Side-chain substitutions in a minibinder against a flavin reductase domain protein

The target is an FMN-binding flavin reductase domain protein from Micromonosporaceae, or possibly one domain of it: MTTSPWPPRPIPGDTTADRPHLPMRPLWGCDTCRAEWPCPAARAALLVEYRDNLVALRVYLSALMTEADPQLSKVNKATDLYRRFISWA

The starting design is a minibinder of 94 residues: SRFFRNISPEVNERFARLARRIFGYRRRHSRAFRRMLRDRQGRRERFEEFLELVLEDSPEIRREYDRLIRRYGVSEEFLVDAIAGLVLIFHAAQ

Predicted structure:
């Protein structure tokens, strides 16, 4: 049996649960499902995680939108980024 | 790990208040603000130019900006990106 070439599980503090739906820069596709990030699964997970503080969610997403803006300028209009990153939160 | 997603509600409220105050300077520094709106490739850099003008105008805003970094441990990169995004959100809501 060959040994796995893959790295070990994440360090303590990270769960071994289902792989989270995280963005891949610079195109911002979901690392798990390949849809545009935030994908539906990422949106649902974020709404659950931030259910007690949606202001924090909007702060976080606003920082990501600022980072993504120049990377996605050829694909999305600025108003499309607001809809993609913010409006559903 | 996702260090930001679990920051305290107090820090997040401070972010929103600070961004609202900075947004309030958009008319006073309208040329710099409009450059930030137009230049998507350099938006962060254009926002930093606008922000510098606001920090020069308001010692109170400068104190809160520094407090978030020094006392609450927010990275300056994250702070700038979050405020820039919030300011754009406020602008879109006009």

The site is largely helical. Target residues V55, A56, V59, Y60 and A63 form a mostly nonpolar surface, with the hydroxyl groups of S62 and T66 alongside and the acidic E49, E67 and D69 nearby. The starting binder lays its fifth helix across this surface, from F78 to I89, and reaches target Y82 and I86. Its N-terminal loop and first helix meet the target between E49 and Y60, while binder R40, Q41 and R43 engage the stretch from target D69 to A78.

All structures and outcomes here are computed, and none is measured in a laboratory. Each design is compared with the working design, the best so far, which at first is the starting sequence.

Consider L86A, which is predicted to worsen binding. In the binder's fifth helix, L86 rests against target S62, which the shorter alanine hardly reaches. The binder shifts, making new contacts with target W6 and P7 but losing the salt bridge from its R5 to target E49. The bulk of leucine probably helps to seat the helix.

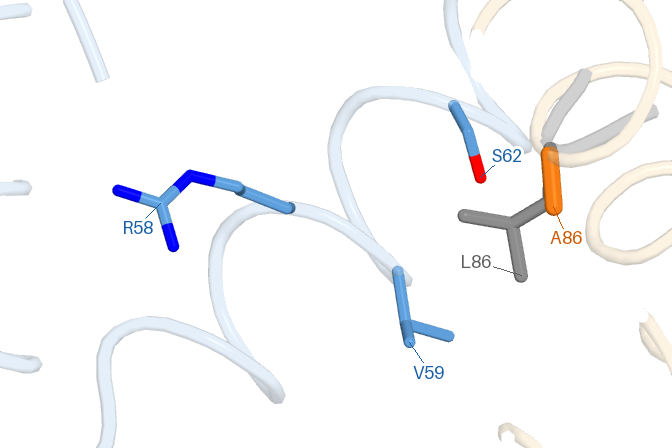
L86A beside target R58, V59 and S62, with the old side chain in gray, the new one in orange and target residues in blue. Here and below, any dashes link polar atoms that lie close in one sampled model; the discussion ignores those that don't recur across predictions.

At the same position, L86P greatly weakens predicted affinity for the target. Where leucine lay against target S62, no contact can be assigned to proline, because the binder can no longer be placed reliably. Proline lacks an amide hydrogen and restricts the backbone, so it may distort the helix as well as removing the leucine contact.

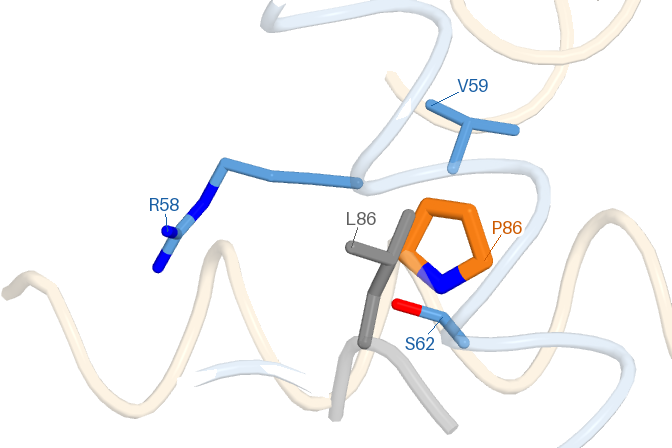
L86P with target R58, V59 and S62.

For A82N, the prediction is a large reduction in binding. Binder A82 lies close enough to target S62 to form a hydrogen bond through its backbone, whereas the asparagine design has no dependable bound arrangement. A likely reason is that so close an approach leaves room for a methyl group and little else.

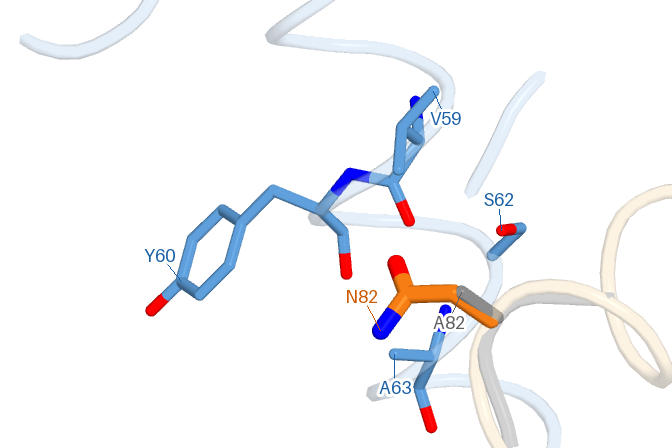
A82N laid onto the earlier design's pose, with target V59, Y60, S62 and A63.

The R5V variant is expected to bind on a par with the working design. In the binder's N-terminal loop, R5 forms a salt bridge with target E49 and both touches and hydrogen-bonds to target Y50. Valine only grazes these residues. The contacts do not explain why the loss costs so little, and arginine is retained.

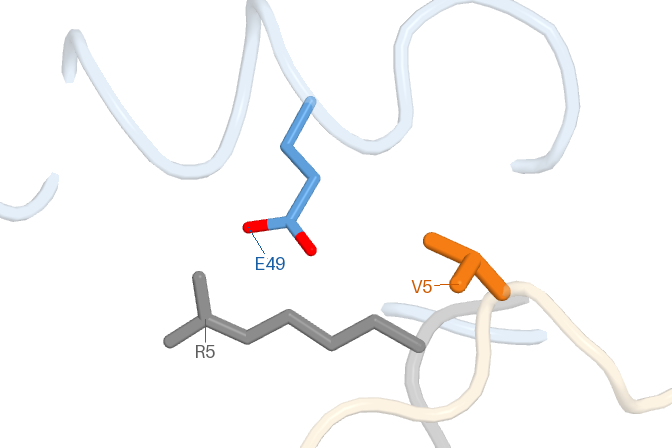
R5V near target E49, with the old binder laid onto the new pose.

Consider next P9H, which is expected to leave binding alone. Proline in the binder's first helix just brushes target N53, and histidine makes fuller contact with it. Touching a polar loop residue may offer little over leaving both side chains in water. The substitution is not carried forward.

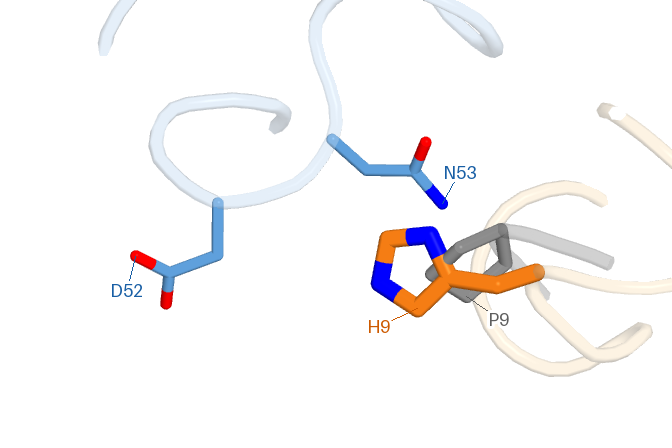
P9H beside target D52 and N53.

The substitution F78L lowers modelled affinity. From the fifth helix, binder F78 covers target V59, Y60 and A63, while leucine keeps only a marginal contact with A63. Both side chains are hydrophobic, which suggests that this patch needs the reach and broad face of the ring in addition to nonpolar character.

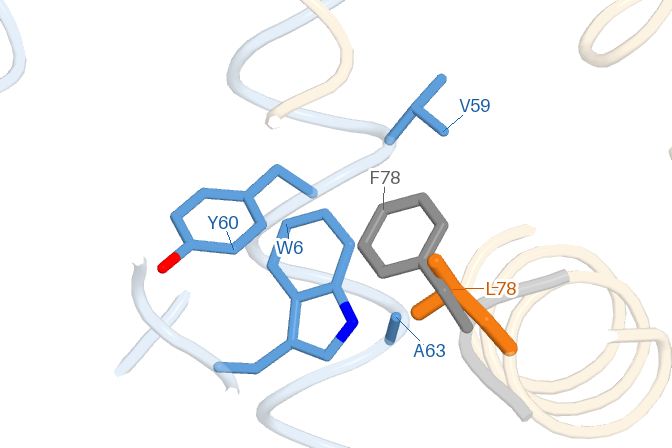
F78L among target W6, V59, Y60 and A63.

For Q41P/G85F, the computed outcome is much poorer binding. In the working design, binder Q41 hydrogen-bonds to target S73 and the backbone of P70, and the backbone of binder G85 bonds to target T66. The variant finds no convincing position on the target. Phenylalanine may obstruct the approach of the helix, or proline may misshape the loop, but the two effects cannot be separated.

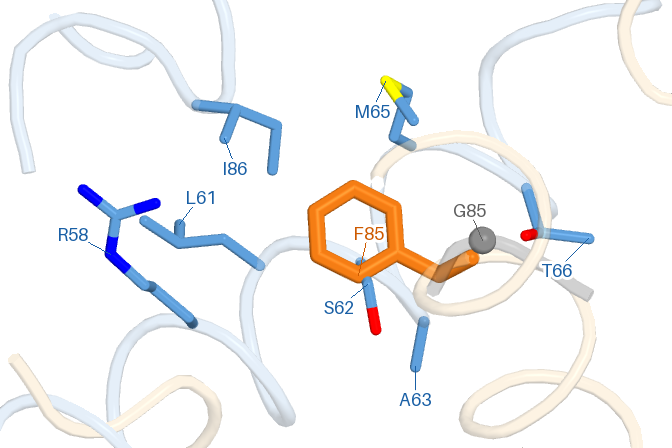
G85F laid onto the earlier design's pose, with target residues including S62, M65, T66 and I86.

The R40E variant is expected to bind far more weakly than the working design. From a binder loop, R40 forms a salt bridge with target D69, lies against S73 and A78, and hydrogen-bonds to the backbone of N76. With glutamate, the complex is too uncertain to describe. Charge reversal plausibly turns attraction to target D69 into repulsion, while also removing a hydrogen-bond donor.

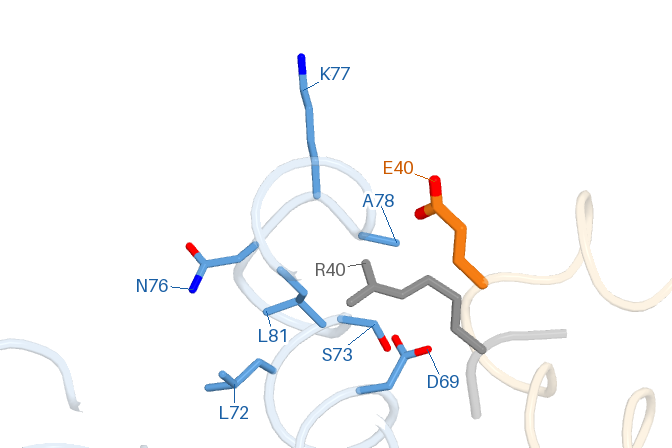
R40E with target residues including D69, S73, N76 and A78.

Now consider A16E/D81Y, which is predicted to improve binding greatly. In the binder's first helix, A16 has no consistent partner, whereas glutamate reaches target V55. In the fifth helix, tyrosine keeps the contacts of D81 with target A63 and T66, including the backbone hydrogen bond, and adds target W6 and E67. Binder F3 also settles against target P5, W6 and P8. The tyrosine may bury more surface and relieve repulsion near target E67, but neither substitution is tested alone, so the credit belongs to the pair. Both enter the working design.

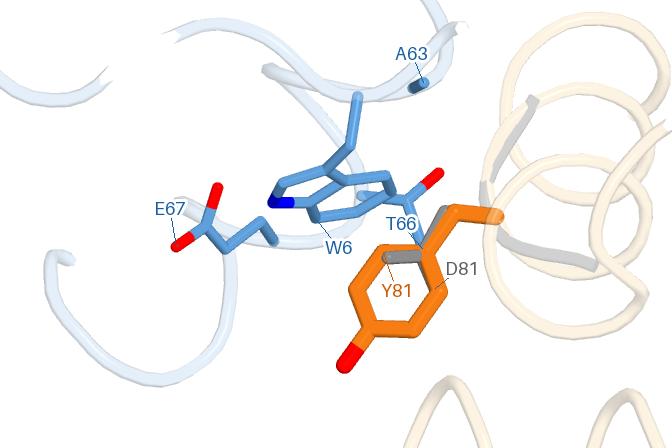
D81Y with target W6, A63, T66 and E67.

On this background, R5T weakens predicted affinity. Binder R5 now lies along target E49 and Y50 without a steady salt bridge, and threonine scarcely meets either. Its neighbours suffer too, as binder F3 leaves target W6 and P8 and binder F4 leaves target Y50. Since the similarly sized valine is tolerated in the starting design, the cost may reflect the polarity of threonine or a loop that now depends more on arginine.

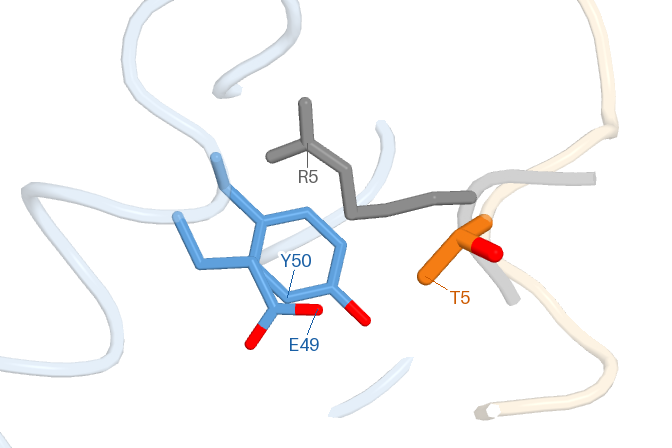
R5T beside target E49 and Y50.

For A82L, the prediction is a severe loss of binding. Alanine allows a backbone hydrogen bond to target S62, but with leucine no trustworthy complex emerges. Polar asparagine and nonpolar leucine thus fare alike at this position, which points to size as the probable constraint.

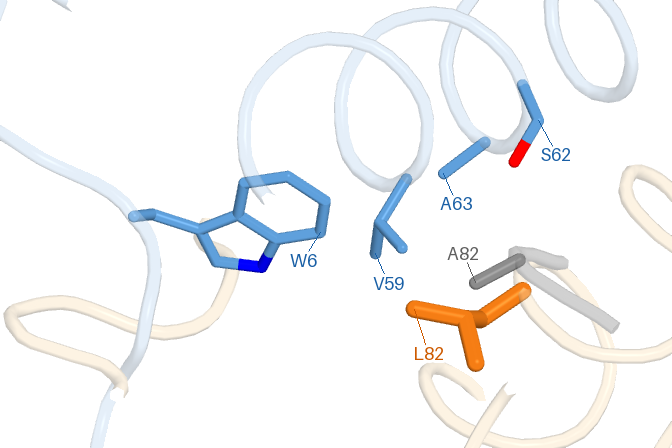
A82L among target W6, V59, S62 and A63.

The R40E variant, now made alongside A16E/D81Y, is predicted to show far weaker binding than the working design. Arginine still pairs with target D69 and bonds to the backbone of target N76, and glutamate again leaves the binder's placement unresolved. The gains elsewhere apparently cannot offset an acid at this position.

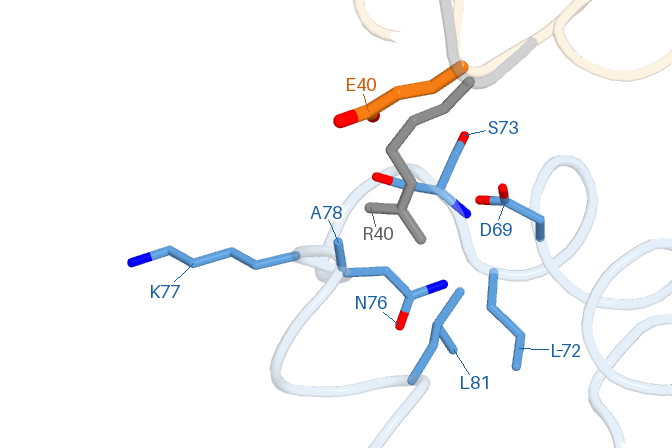
R40E shown with target D69, L72, S73, N76, K77, A78 and L81.

Consider L86T, which is modelled as much worse for binding. Threonine, like alanine, retains only a trace of the leucine contact with target S62. Binder I7 gains a contact with target A56 and binder N12 a hydrogen bond to target N53, but binder F3 loses target P5, W6 and P8. A short, polar, beta-branched residue probably both fills the space and supports the helix less well than leucine.

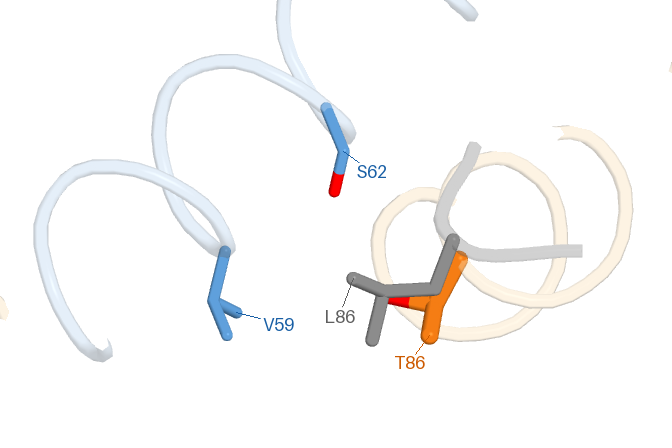
L86T beside target V59 and S62.

In the N-terminal loop, F4P improves predicted affinity for the target. Binder F4 lies against target Y50 and Y60, and proline only skims Y60. However, binder F3 moves away from target P5, W6 and P8 and onto Y60, A63 and L64. Proline may favor a loop shape that delivers the neighbouring ring to the nonpolar helical surface, so that a residue can help while making less contact itself. F4P joins the working design.

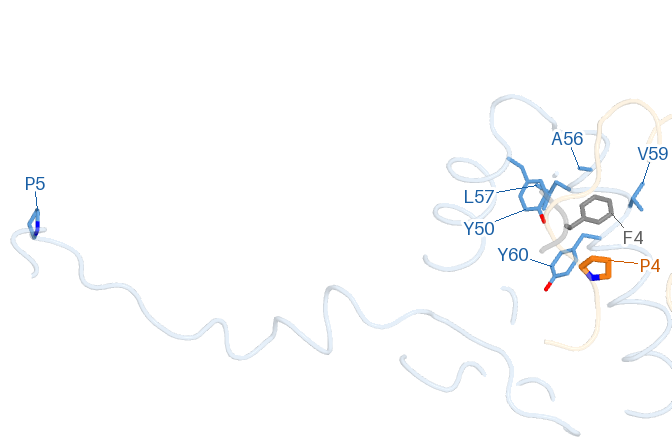
F4P with target residues including Y50, A56, V59 and Y60.

For F15I, the computed outcome is enhanced binding. Both side chains contact target V59 from the binder's first helix. Nearby, binder P9 gains a contact with target N53 and binder N12 loses one with target V55. The smaller isoleucine may let the helix settle differently, although these modest changes do not clearly explain the gain. F15I is carried forward.

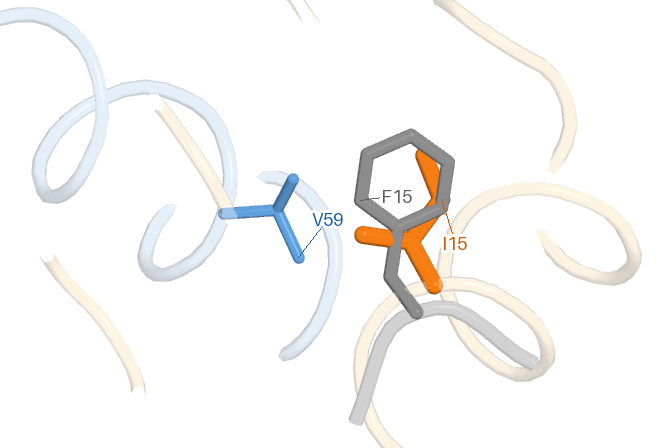
F15I beside target V59.

The I7V variant is predicted to bind about as well as the working design. Binder I7, in the N-terminal loop, has no persistent contact, while the valine design shows a hydrogen bond from this residue's backbone to target N53. Such a bond may simply replace one to water. Isoleucine stays.

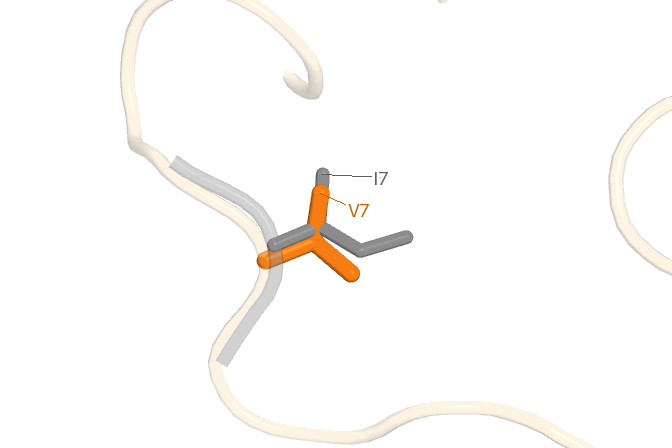
I7V, with no target residue close enough to be drawn.

Consider Q41L, which is expected to make little difference to binding. Leucine keeps the contact with target P70 but cannot form the hydrogen bonds that glutamine makes to the P70 backbone and to target S73. Those bonds therefore seem dispensable, or else nonpolar contact compensates for them. The working design keeps glutamine.

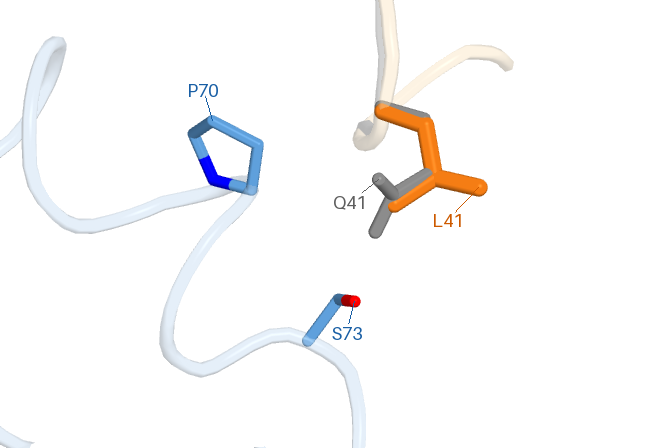
Q41L beside target P70 and S73.

The substitution N6L leaves predicted affinity essentially as it is. Binder N6 has no regular partner on the target, and leucine only brushes target A56. Binder I7 gains a backbone hydrogen bond to target N53, and target Y60 exchanges its contact with binder F3 for one with binder F78. These adjustments may cancel out, and N6L is not adopted.

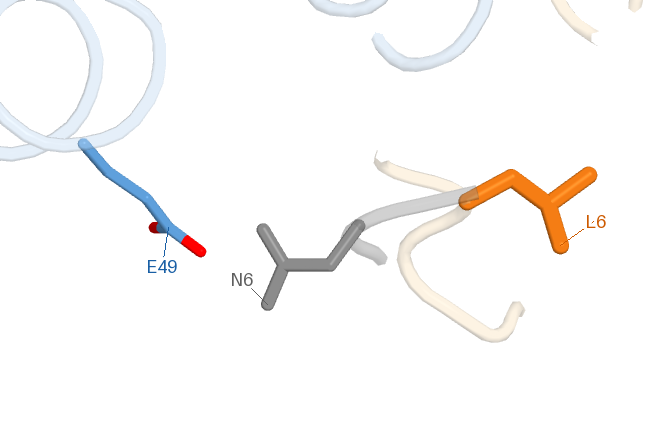
N6L shown with target E49.

For R2K, the prediction is no appreciable change in binding. Binder R2 lies against target E67 and forms a salt bridge with it, whereas lysine makes only glancing contact. The retained positive charge may suffice, or an ion pair so near the chain end may contribute little in the first place. Arginine is kept.

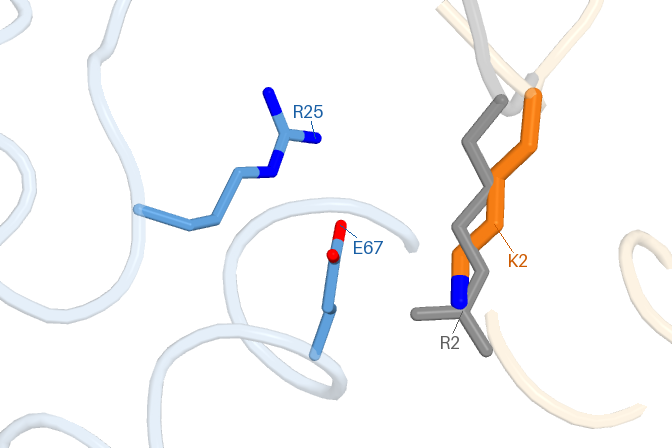
R2K with target R25 and E67.

The best design overall carries F4P/F15I/A16E/D81Y, has a confidently modelled interface and is predicted to bind far better than the start: SRFPRNISPEVNERIERLARRIFGYRRRHSRAFRRMLRDRQGRRERFEEFLELVLEDSPEIRREYDRLIRRYGVSEEFLVYAIAGLVLIFHAAQ

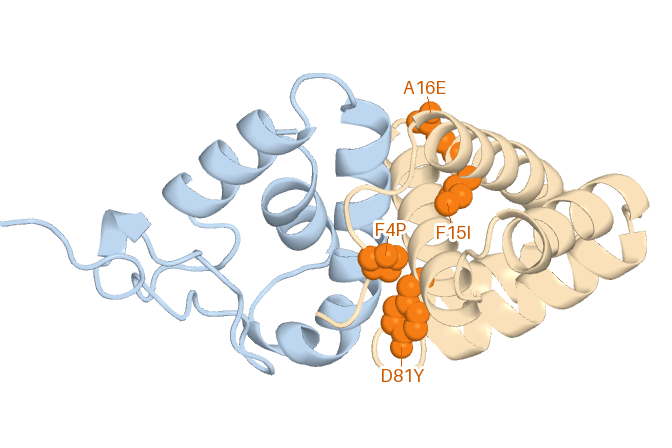
The whole final complex, with the target in pale blue, the binder in pale orange and the side chains that differ from the start as orange spheres.

Taken together, the predictions favor a binder whose fifth helix fits closely against target V59, S62, A63 and T66. On that helix they prefer phenylalanine to leucine at 78, a small residue at 82, and leucine to alanine, threonine or proline at 86. Glycine at 85 is prudent to keep, although its replacement is examined only together with Q41P. Tyrosine at 81 and glutamate at 16 are strongly favored as a pair. A second anchor appears to be binder R40, which faces target D69 together with binder R43.

Toward the binder's N terminus, the predictions favor isoleucine at 15 against target V59, and proline at 4, with binder F3 lying on target Y60, A63 and L64. Binder positions 2, 6, 7, 9 and 41 each accept a substitution without clear benefit, and arginine is the safest choice at 5. The changes to avoid are added bulk at 82, a short residue or proline at 86, loss of the ring at 78, and a negative charge at 40 opposite target D69.